The target was a ferrous iron transporter FeoA-like domain-containing protein from Planctomycetota.

Target sequence: MNGTGDGTRIPLTQLLRGQRAVIDAESLTTLSEADRGLLRAMGVHESCELKVCKAGAPCIIEVERTRVGLCGSVASKVLVKPCDGCPAA

Starting nanobody, numbered sequentially along the chain: QVQLQESGGGLVQAGGSLRLSCAKSGRASSFHYMGWFRQAPGKEREFVAAIGWKYGNPNYADSVKGRFTILRDKGMNTAYLQMNSLEPEDTAVYYCAAWSASFGMGGRDIFWGQGTQVTVSS

Structure prediction before any mutation:
């Protein structure tokens, strides 16, 4: 049961345009090794910050100046910790 | 149709070097990345290295950082993987791949080469 503590991880598909979030070691665990590898190949990895450029499914995120488009089946498996109070880029 | 032609594999002693090449040919779709994945016996295929086609920005798996270098030649539509300081654990079939930044969007836009064997002996 999740009571209080660290921020809740939610599917990437639930973020709105302009929102920021953090990917951590548990964010990608339900993806296949191949899918994790492709995300890493495009700069999406543990401990990175992302920004939602286009919300929904498919979604477009920006990580370190790289925009990555993800279909809903992939994006819903990426569990992120929103940081609505994060500093603006 | 897009084809990926791979070359450069083979047998090498530990500590040695190999250079893999992957040339894209045919009627090309626009691709944003090229790179290599590898698969050792009994293991899942794993990411090795990738390069963004427009800006030449590379990404590497942690296990190969500092030993492998990925490069591209846009004029030749070719990516190269320079593999230095090879160890027996690098032994695998290496698969070239090309894909778009919109991977997973309603169908896989990933094209795979047939694979090339790299064997590193002690």
């Amino acid at each position: 049961m999740n009571g209080t503590g660290d921020g809740t991880r939610i599917p990437l598909t639930q973020l709105l345009r302009g929102q920021r979030a953090v990917i951590d070691a548990e964010s990608l665990t339900t993806l296949s090794e191949a899918d994790r590898g492709l995300l890493r190949a495009m700069g999406v990895h543990e401990s990175c910050e992302l920004k939602v450029c286009k919300a929904g499914a498919p979604c477009i995120i920006e990580v370190e100046r790289t925009r990555v488009g993800l279909c809903g089946s992939v994006a819903s498996k990426v569990l992120v910790k929103p940081c609505d109070g994060c500093p603006a880029a | 149709q897009v084809q990926l032609q791979e070359s450069g594999g083979g047998l090498v002693q530990a500590g040695g070097s190999l250079r893999l090449s992957c040339a894209k040919s045919g009627r090309a779709s626009s691709f944003h990345y090229m790179g290599w994945f590898r698969q050792a016996p009994g293991k899942e295929r794993e990411f090795v290295a990738a390069i963004g086609w427009k800006y030449g920005n590379p990404n590497y798996a942690d296990s190969v950082k500092g030993r492998f270098t990925i490069l591209r030649d846009k004029g030749m539509n070719t990516a190269y993987l320079q593999m230095n300081s090879l160890e027996p654990e690098d032994t695998a079939v290496y698969y070239c791949a090309a894909w778009s930044a919109s991977f997973g969007m309603g169908g896989r836009d990933i094209f795979w080469g047939q694979g090339t064997q790299v064997t590193v002996s002690s």

All structures and binding outcomes here were computed predictions, untested by experiment.

The first step, F103D in the nanobody's CDR3, left predicted affinity about the same. Phe103 had rested against the target's Leu38, Leu39 and Met42, whereas aspartate only grazed Pro58 and Gly69. The contacts did not explain why losing this hydrophobic packing cost so little. The starting design remained the running best.

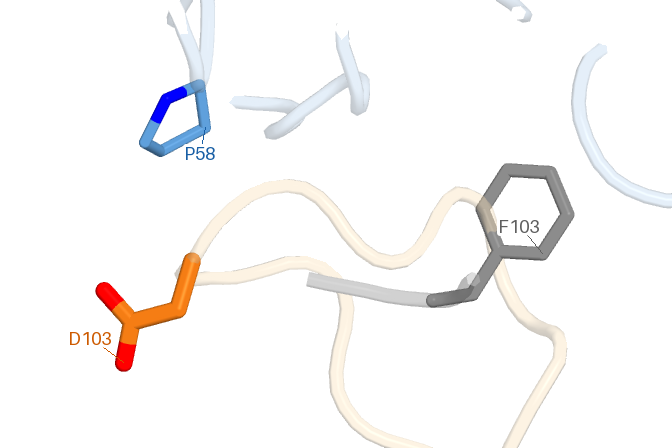
F103D near target Pro58, with the old binder overlaid on the new pose, the old side chain gray, the new one orange and target residues blue. Only one of the repeated predictions is pictured each time, with dashes for its possible hydrogen bonds; a bond that most other predictions lack is treated as absent in the text.

A101P with I110V, both in CDR3, was also expected to leave affinity unchanged and was not kept. Proline preserved the backbone hydrogen bond to target Gly69, and valine still met target Leu38, which probably explained the tolerance.

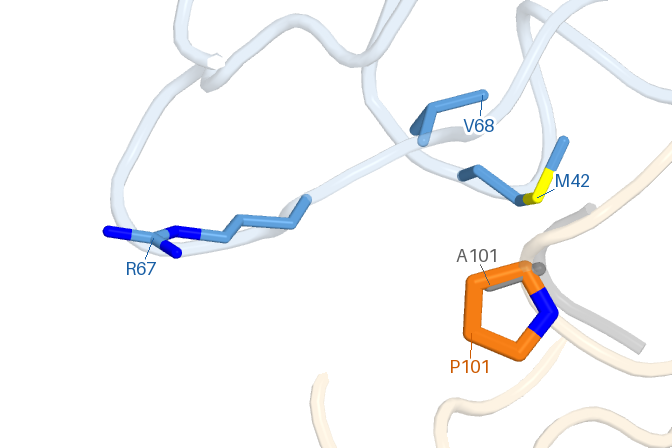
A101P beside target Met42, Arg67 and Val68.

Combining Y33V in CDR1 with N59V in CDR2 gave a poorer predicted binder. Tyr33 had lain against target Met42, and Asn59 had hydrogen-bonded to the backbone of target Ala41. Valine has neither the ring's reach nor the amide's polarity, but the variant could not be placed reliably, and either substitution might have been responsible.

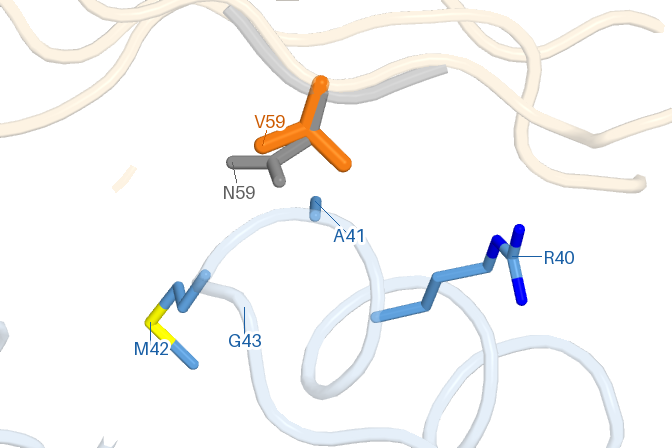
N59V overlaid on the earlier pose, near target Arg40, Ala41, Met42 and Gly43.

The CDR3 pair S102H and F103L made no appreciable difference to predicted binding and was set aside. Histidine brushed target Gly69, as serine had. Leucine also only skimmed Gly69, giving up the phenylalanine's packing on target Leu38, Leu39 and Met42.

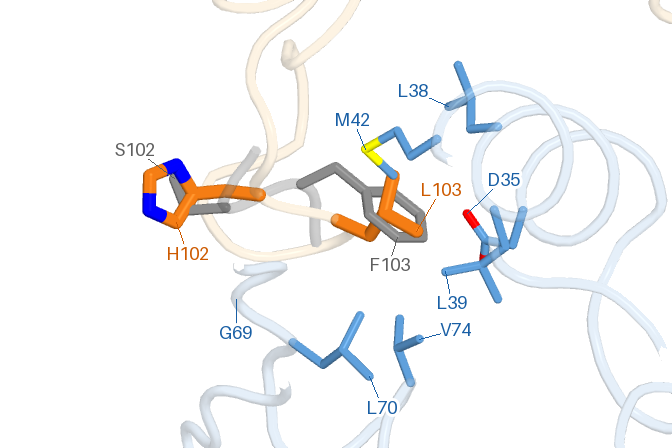
F103L and S102H, with target Asp35, Leu38, Leu39, Met42, Gly69, Leu70 and Val74.

A50L in CDR2, together with S102H, was expected to reduce affinity. No dependable pose emerged. Since His102 had been tolerated in the previous step, suspicion fell on Leu50: the original alanine sat against target Ala41, where a larger side chain may not have fitted.

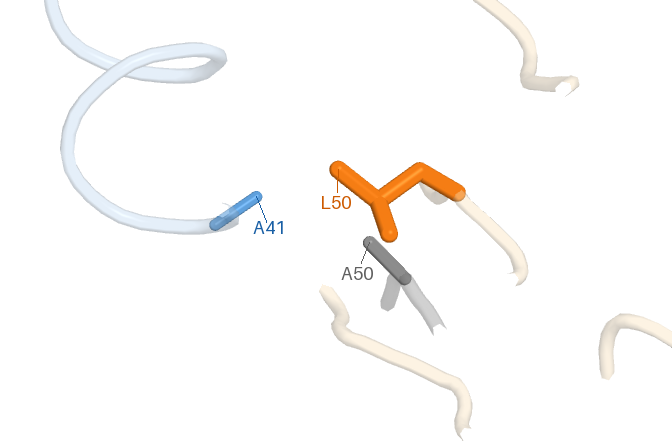
A50L next to target Ala41.

The variant carrying A101V and S102E was a poorer predicted binder, and its position on the target was uncertain. A branched valine might have disturbed the backbone bond from residue 101 to target Gly69, or glutamate might have brought an unpaired charge beside that glycine. The two effects could not be separated.

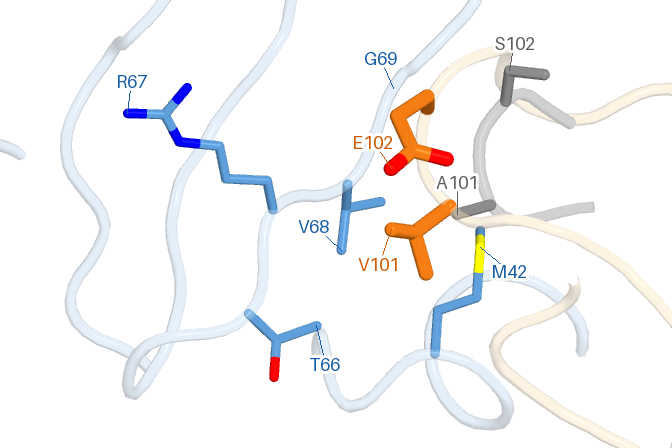
A101V and S102E near target Met42, Thr66, Arg67, Val68 and Gly69.

Y33D with the CDR3 substitution R108V was expected to reduce affinity. The complex was too uncertain to show new contacts. Arg108 had had no stable partner on the target, so replacing the aromatic ring against target Met42 with a short, charged side chain seemed the likelier cause.

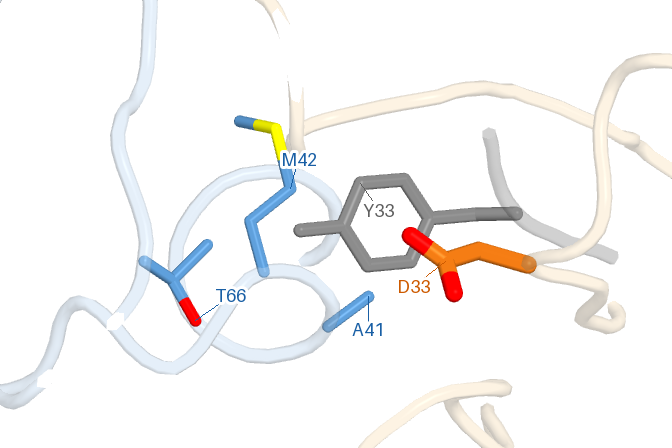
Y33D near target Ala41, Met42 and Thr66.

S29R in CDR1 and M105F in CDR3 produced a better predicted binder. Residue 29 made no lasting target contact before or after. Met105 had touched target Pro58 and Leu70, and phenylalanine extended this to Gly69 and Cys71. Nearby, the binder's Phe103 gained packing on target Asp35 and a backbone hydrogen bond with Cys71. The broad, rigid ring at 105 may have seated the loop more firmly, although neither substitution was tested alone. Both were carried forward in the new running best.

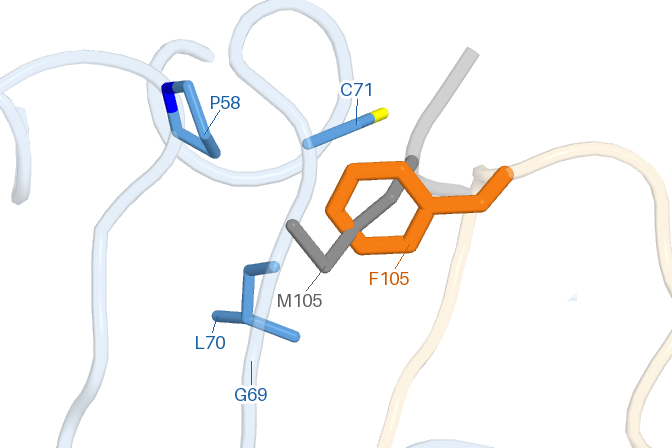
M105F against target Pro58, Gly69, Leu70 and Cys71.

On this background, A101S was expected to reduce affinity and was dropped. Serine kept the backbone bond to target Gly69 and added a hydrogen bond to the backbone of Arg67, but lost alanine's packing on Val68. The binder's Phe103 also came away from target Asp35, Leu38 and Leu39. The new polar bond apparently did not repay the lost packing.

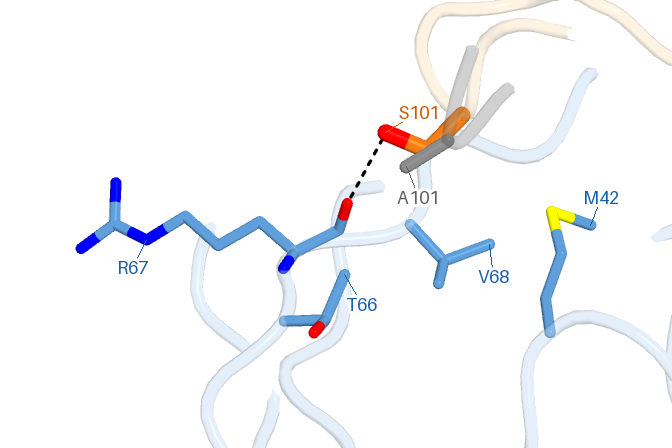
A101S beside target Met42, Thr66, Arg67 and Val68.

G56N in CDR2 yielded a poorer predicted binder. Neither residue engaged the target consistently, so contacts offered no explanation. Glycine may have allowed a loop shape less accessible to asparagine.

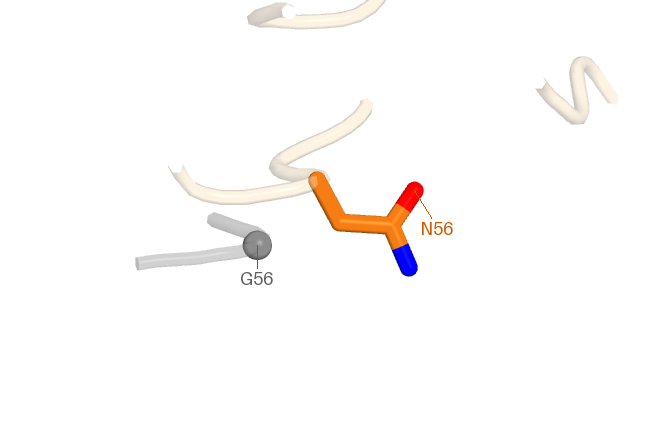
G56N, with no target residue close enough to be drawn.

The next step, S102I, was expected to reduce affinity. Serine had lightly touched target Met42 and Gly69, and isoleucine only grazed Gly69. The binder's Asn59 gained a hydrogen bond to the backbone of target Ala41, but Phe105 lost its packing on Gly69. The branched side chain perhaps shifted the loop while adding little contact itself.

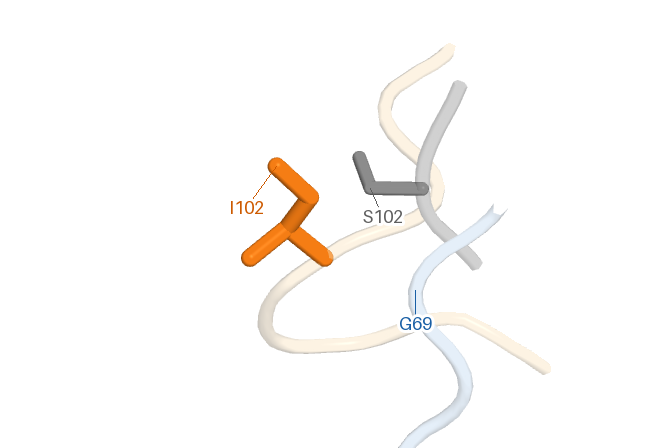
S102I beside target Gly69.

A101S paired with R108K made a far poorer predicted binder. Ser101 kept only glancing contacts with target Met42, Arg67, Val68 and Gly69, without the backbone bond to Gly69. The binder's Leu-facing Phe103 lost its backbone bond to target Cys71, though Asn59 gained one to Ala41. Neither arginine nor lysine at 108 held a target contact, yet the drop exceeded that of A101S alone, hinting that Arg108 supported the loop indirectly.

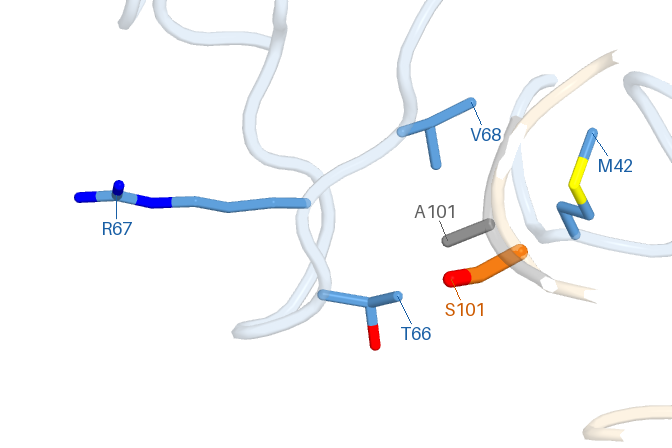
A101S with target Met42, Thr66, Arg67 and Val68.

Substituting N57S in CDR2 along with F105L was expected to reduce affinity. Asn57 had hydrogen-bonded to target Glu64, which the shorter serine did not reach. Leucine abandoned the ring's packing on target Pro58, Gly69 and Leu70 and scarcely met Cys71. Either loss could have accounted for the result.

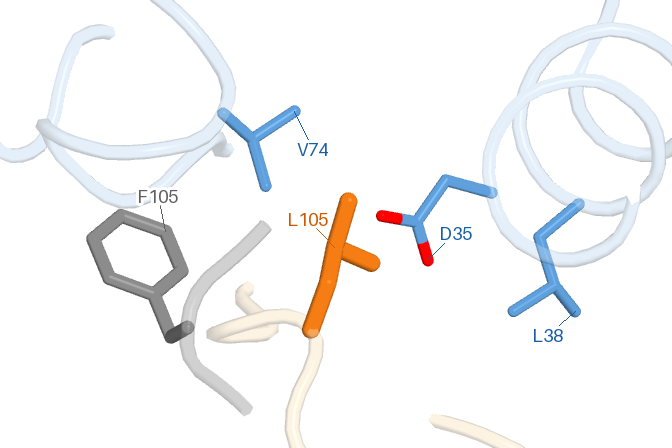
F105L near target Asp35, Leu38 and Val74, with the old binder overlaid on the new pose.

F103L on its own gave a far better predicted binder and became the running best. Leucine retained the packing on target Asp35, Leu38, Leu39 and Val74 and the backbone bonds with Gly69 and Cys71, giving up only Met42. The contacts alone did not explain the gain, but a smaller hydrophobic side chain may have fitted with less strain. The same substitution had brought no benefit alongside S102H in the starting design, so its value seemed to depend on its neighbours, possibly Phe105.

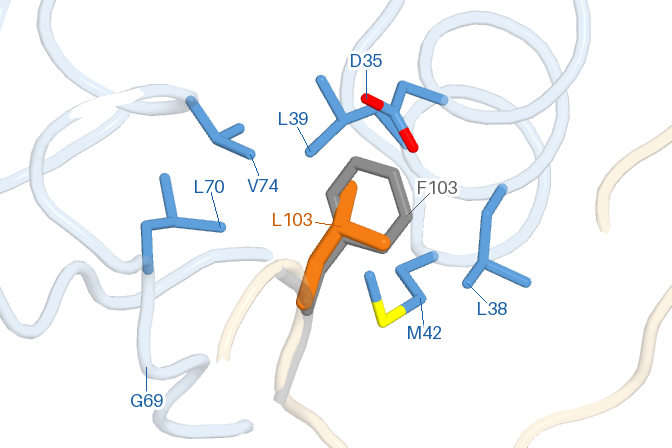
F103L among target Asp35, Leu38, Leu39, Met42, Gly69, Leu70 and Val74.

Y33F was expected to reduce affinity sharply and was not retained. The ring still lay on target Met42 and Thr66, and the binder's Ser102 gained packing on Gly69. However, Phe47 lost target Gly37, Trp99 lost target Leu38, and Asn59 lost its hydrogen bond to target Glu64. The tyrosine hydroxyl may therefore have helped align the wider interface.

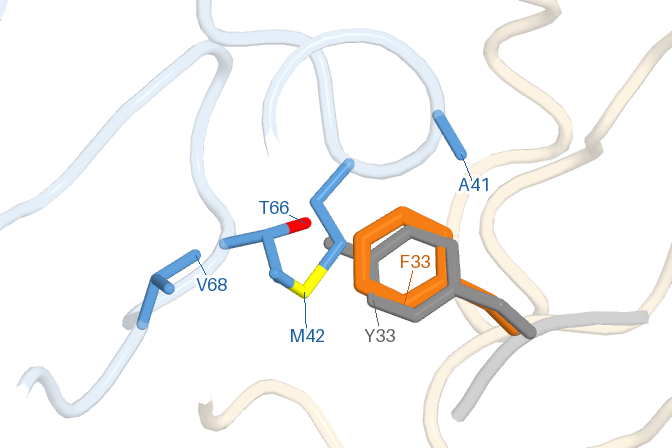
Y33F near target Ala41, Met42, Thr66 and Val68.

With S102L, the nanobody was a far poorer predicted binder. Serine had just brushed target Leu38, Met42, Val68 and Gly69. Leucine pressed on Gly69, and the binder's Leu103 gained contact with target Leu70. Meanwhile, Asn57 and Asn59 lost their hydrogen bonds to target Glu64, and Asp62 lost its salt bridge to target Arg40. The added aliphatic bulk plausibly tilted the binder away from these polar partners.

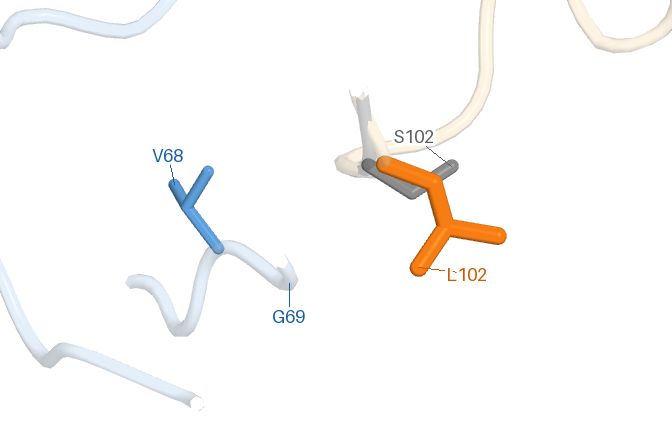
S102L beside target Val68 and Gly69.

N57H combined with L103F was expected to reduce affinity greatly. Histidine did not keep the hydrogen bond to target Glu64. Phenylalanine preserved leucine's contacts and added target Met42 and Leu70, so wider contact did not ensure a better prediction. Undoing F103L could have explained the drop by itself, leaving the share of N57H unknown.

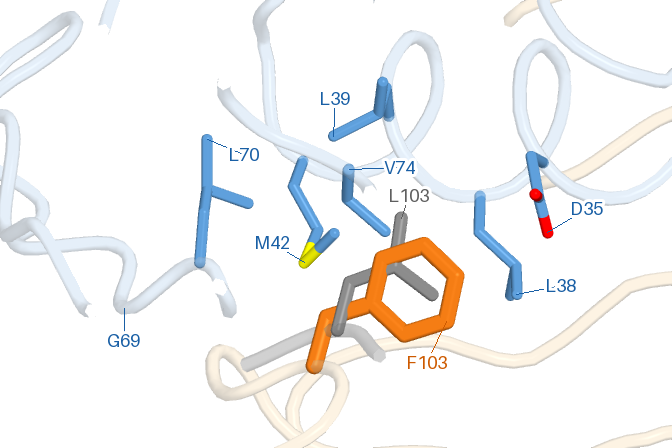
L103F among target Asp35, Leu38, Leu39, Met42, Gly69, Leu70 and Val74.

The best design overall carried S29R, F103L and M105F. It was a far better predicted binder than the start, with a moderately confident modelled interface.

Final sequence: QVQLQESGGGLVQAGGSLRLSCAKSGRARSFHYMGWFRQAPGKEREFVAAIGWKYGNPNYADSVKGRFTILRDKGMNTAYLQMNSLEPEDTAVYYCAAWSASLGFGGRDIFWGQGTQVTVSS

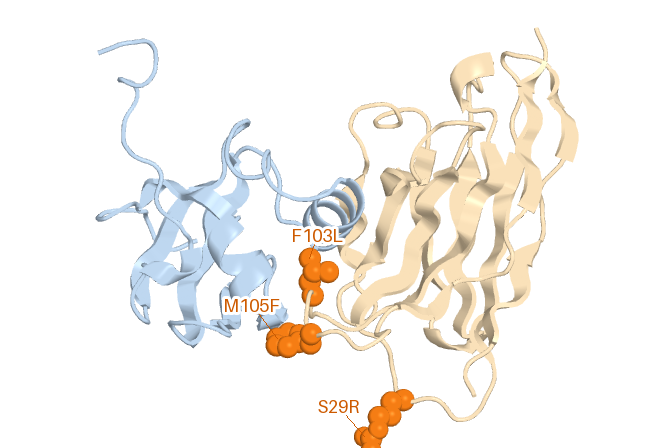
The final complex, with the target pale blue, the binder pale orange and side chains that differ from the start as orange spheres.

For this target, the predictions favored a CDR3 that bonded through its backbone to target Gly69 and Cys71 and packed hydrophobic side chains alongside. The preferred pairing was leucine at binder position 103, against target Leu38, Leu39 and Val74, and phenylalanine at 105, over Pro58 and Leu70. Position 101 suited a small nonpolar residue against target Val68, and 102 did well as serine.

Around this loop, the favored design kept Tyr33, hydroxyl included, on target Met42 and Thr66. Its Trp99, Phe37, Phe47, Ala50 and Ile110 covered the target helix from Gly37 to Met42, though the aromatic three were never varied. Polar links came from Asn57 and Asn59 to target Glu64 and from Asp62 to target Arg40.

The predictions argued against serine at binder position 101, leucine or isoleucine at 102, phenylalanine at 33 and asparagine at 56, and less directly against bulk at 50 or replacing Asn57. Added local contacts were generally not favored when they came at the expense of packing or polar links elsewhere.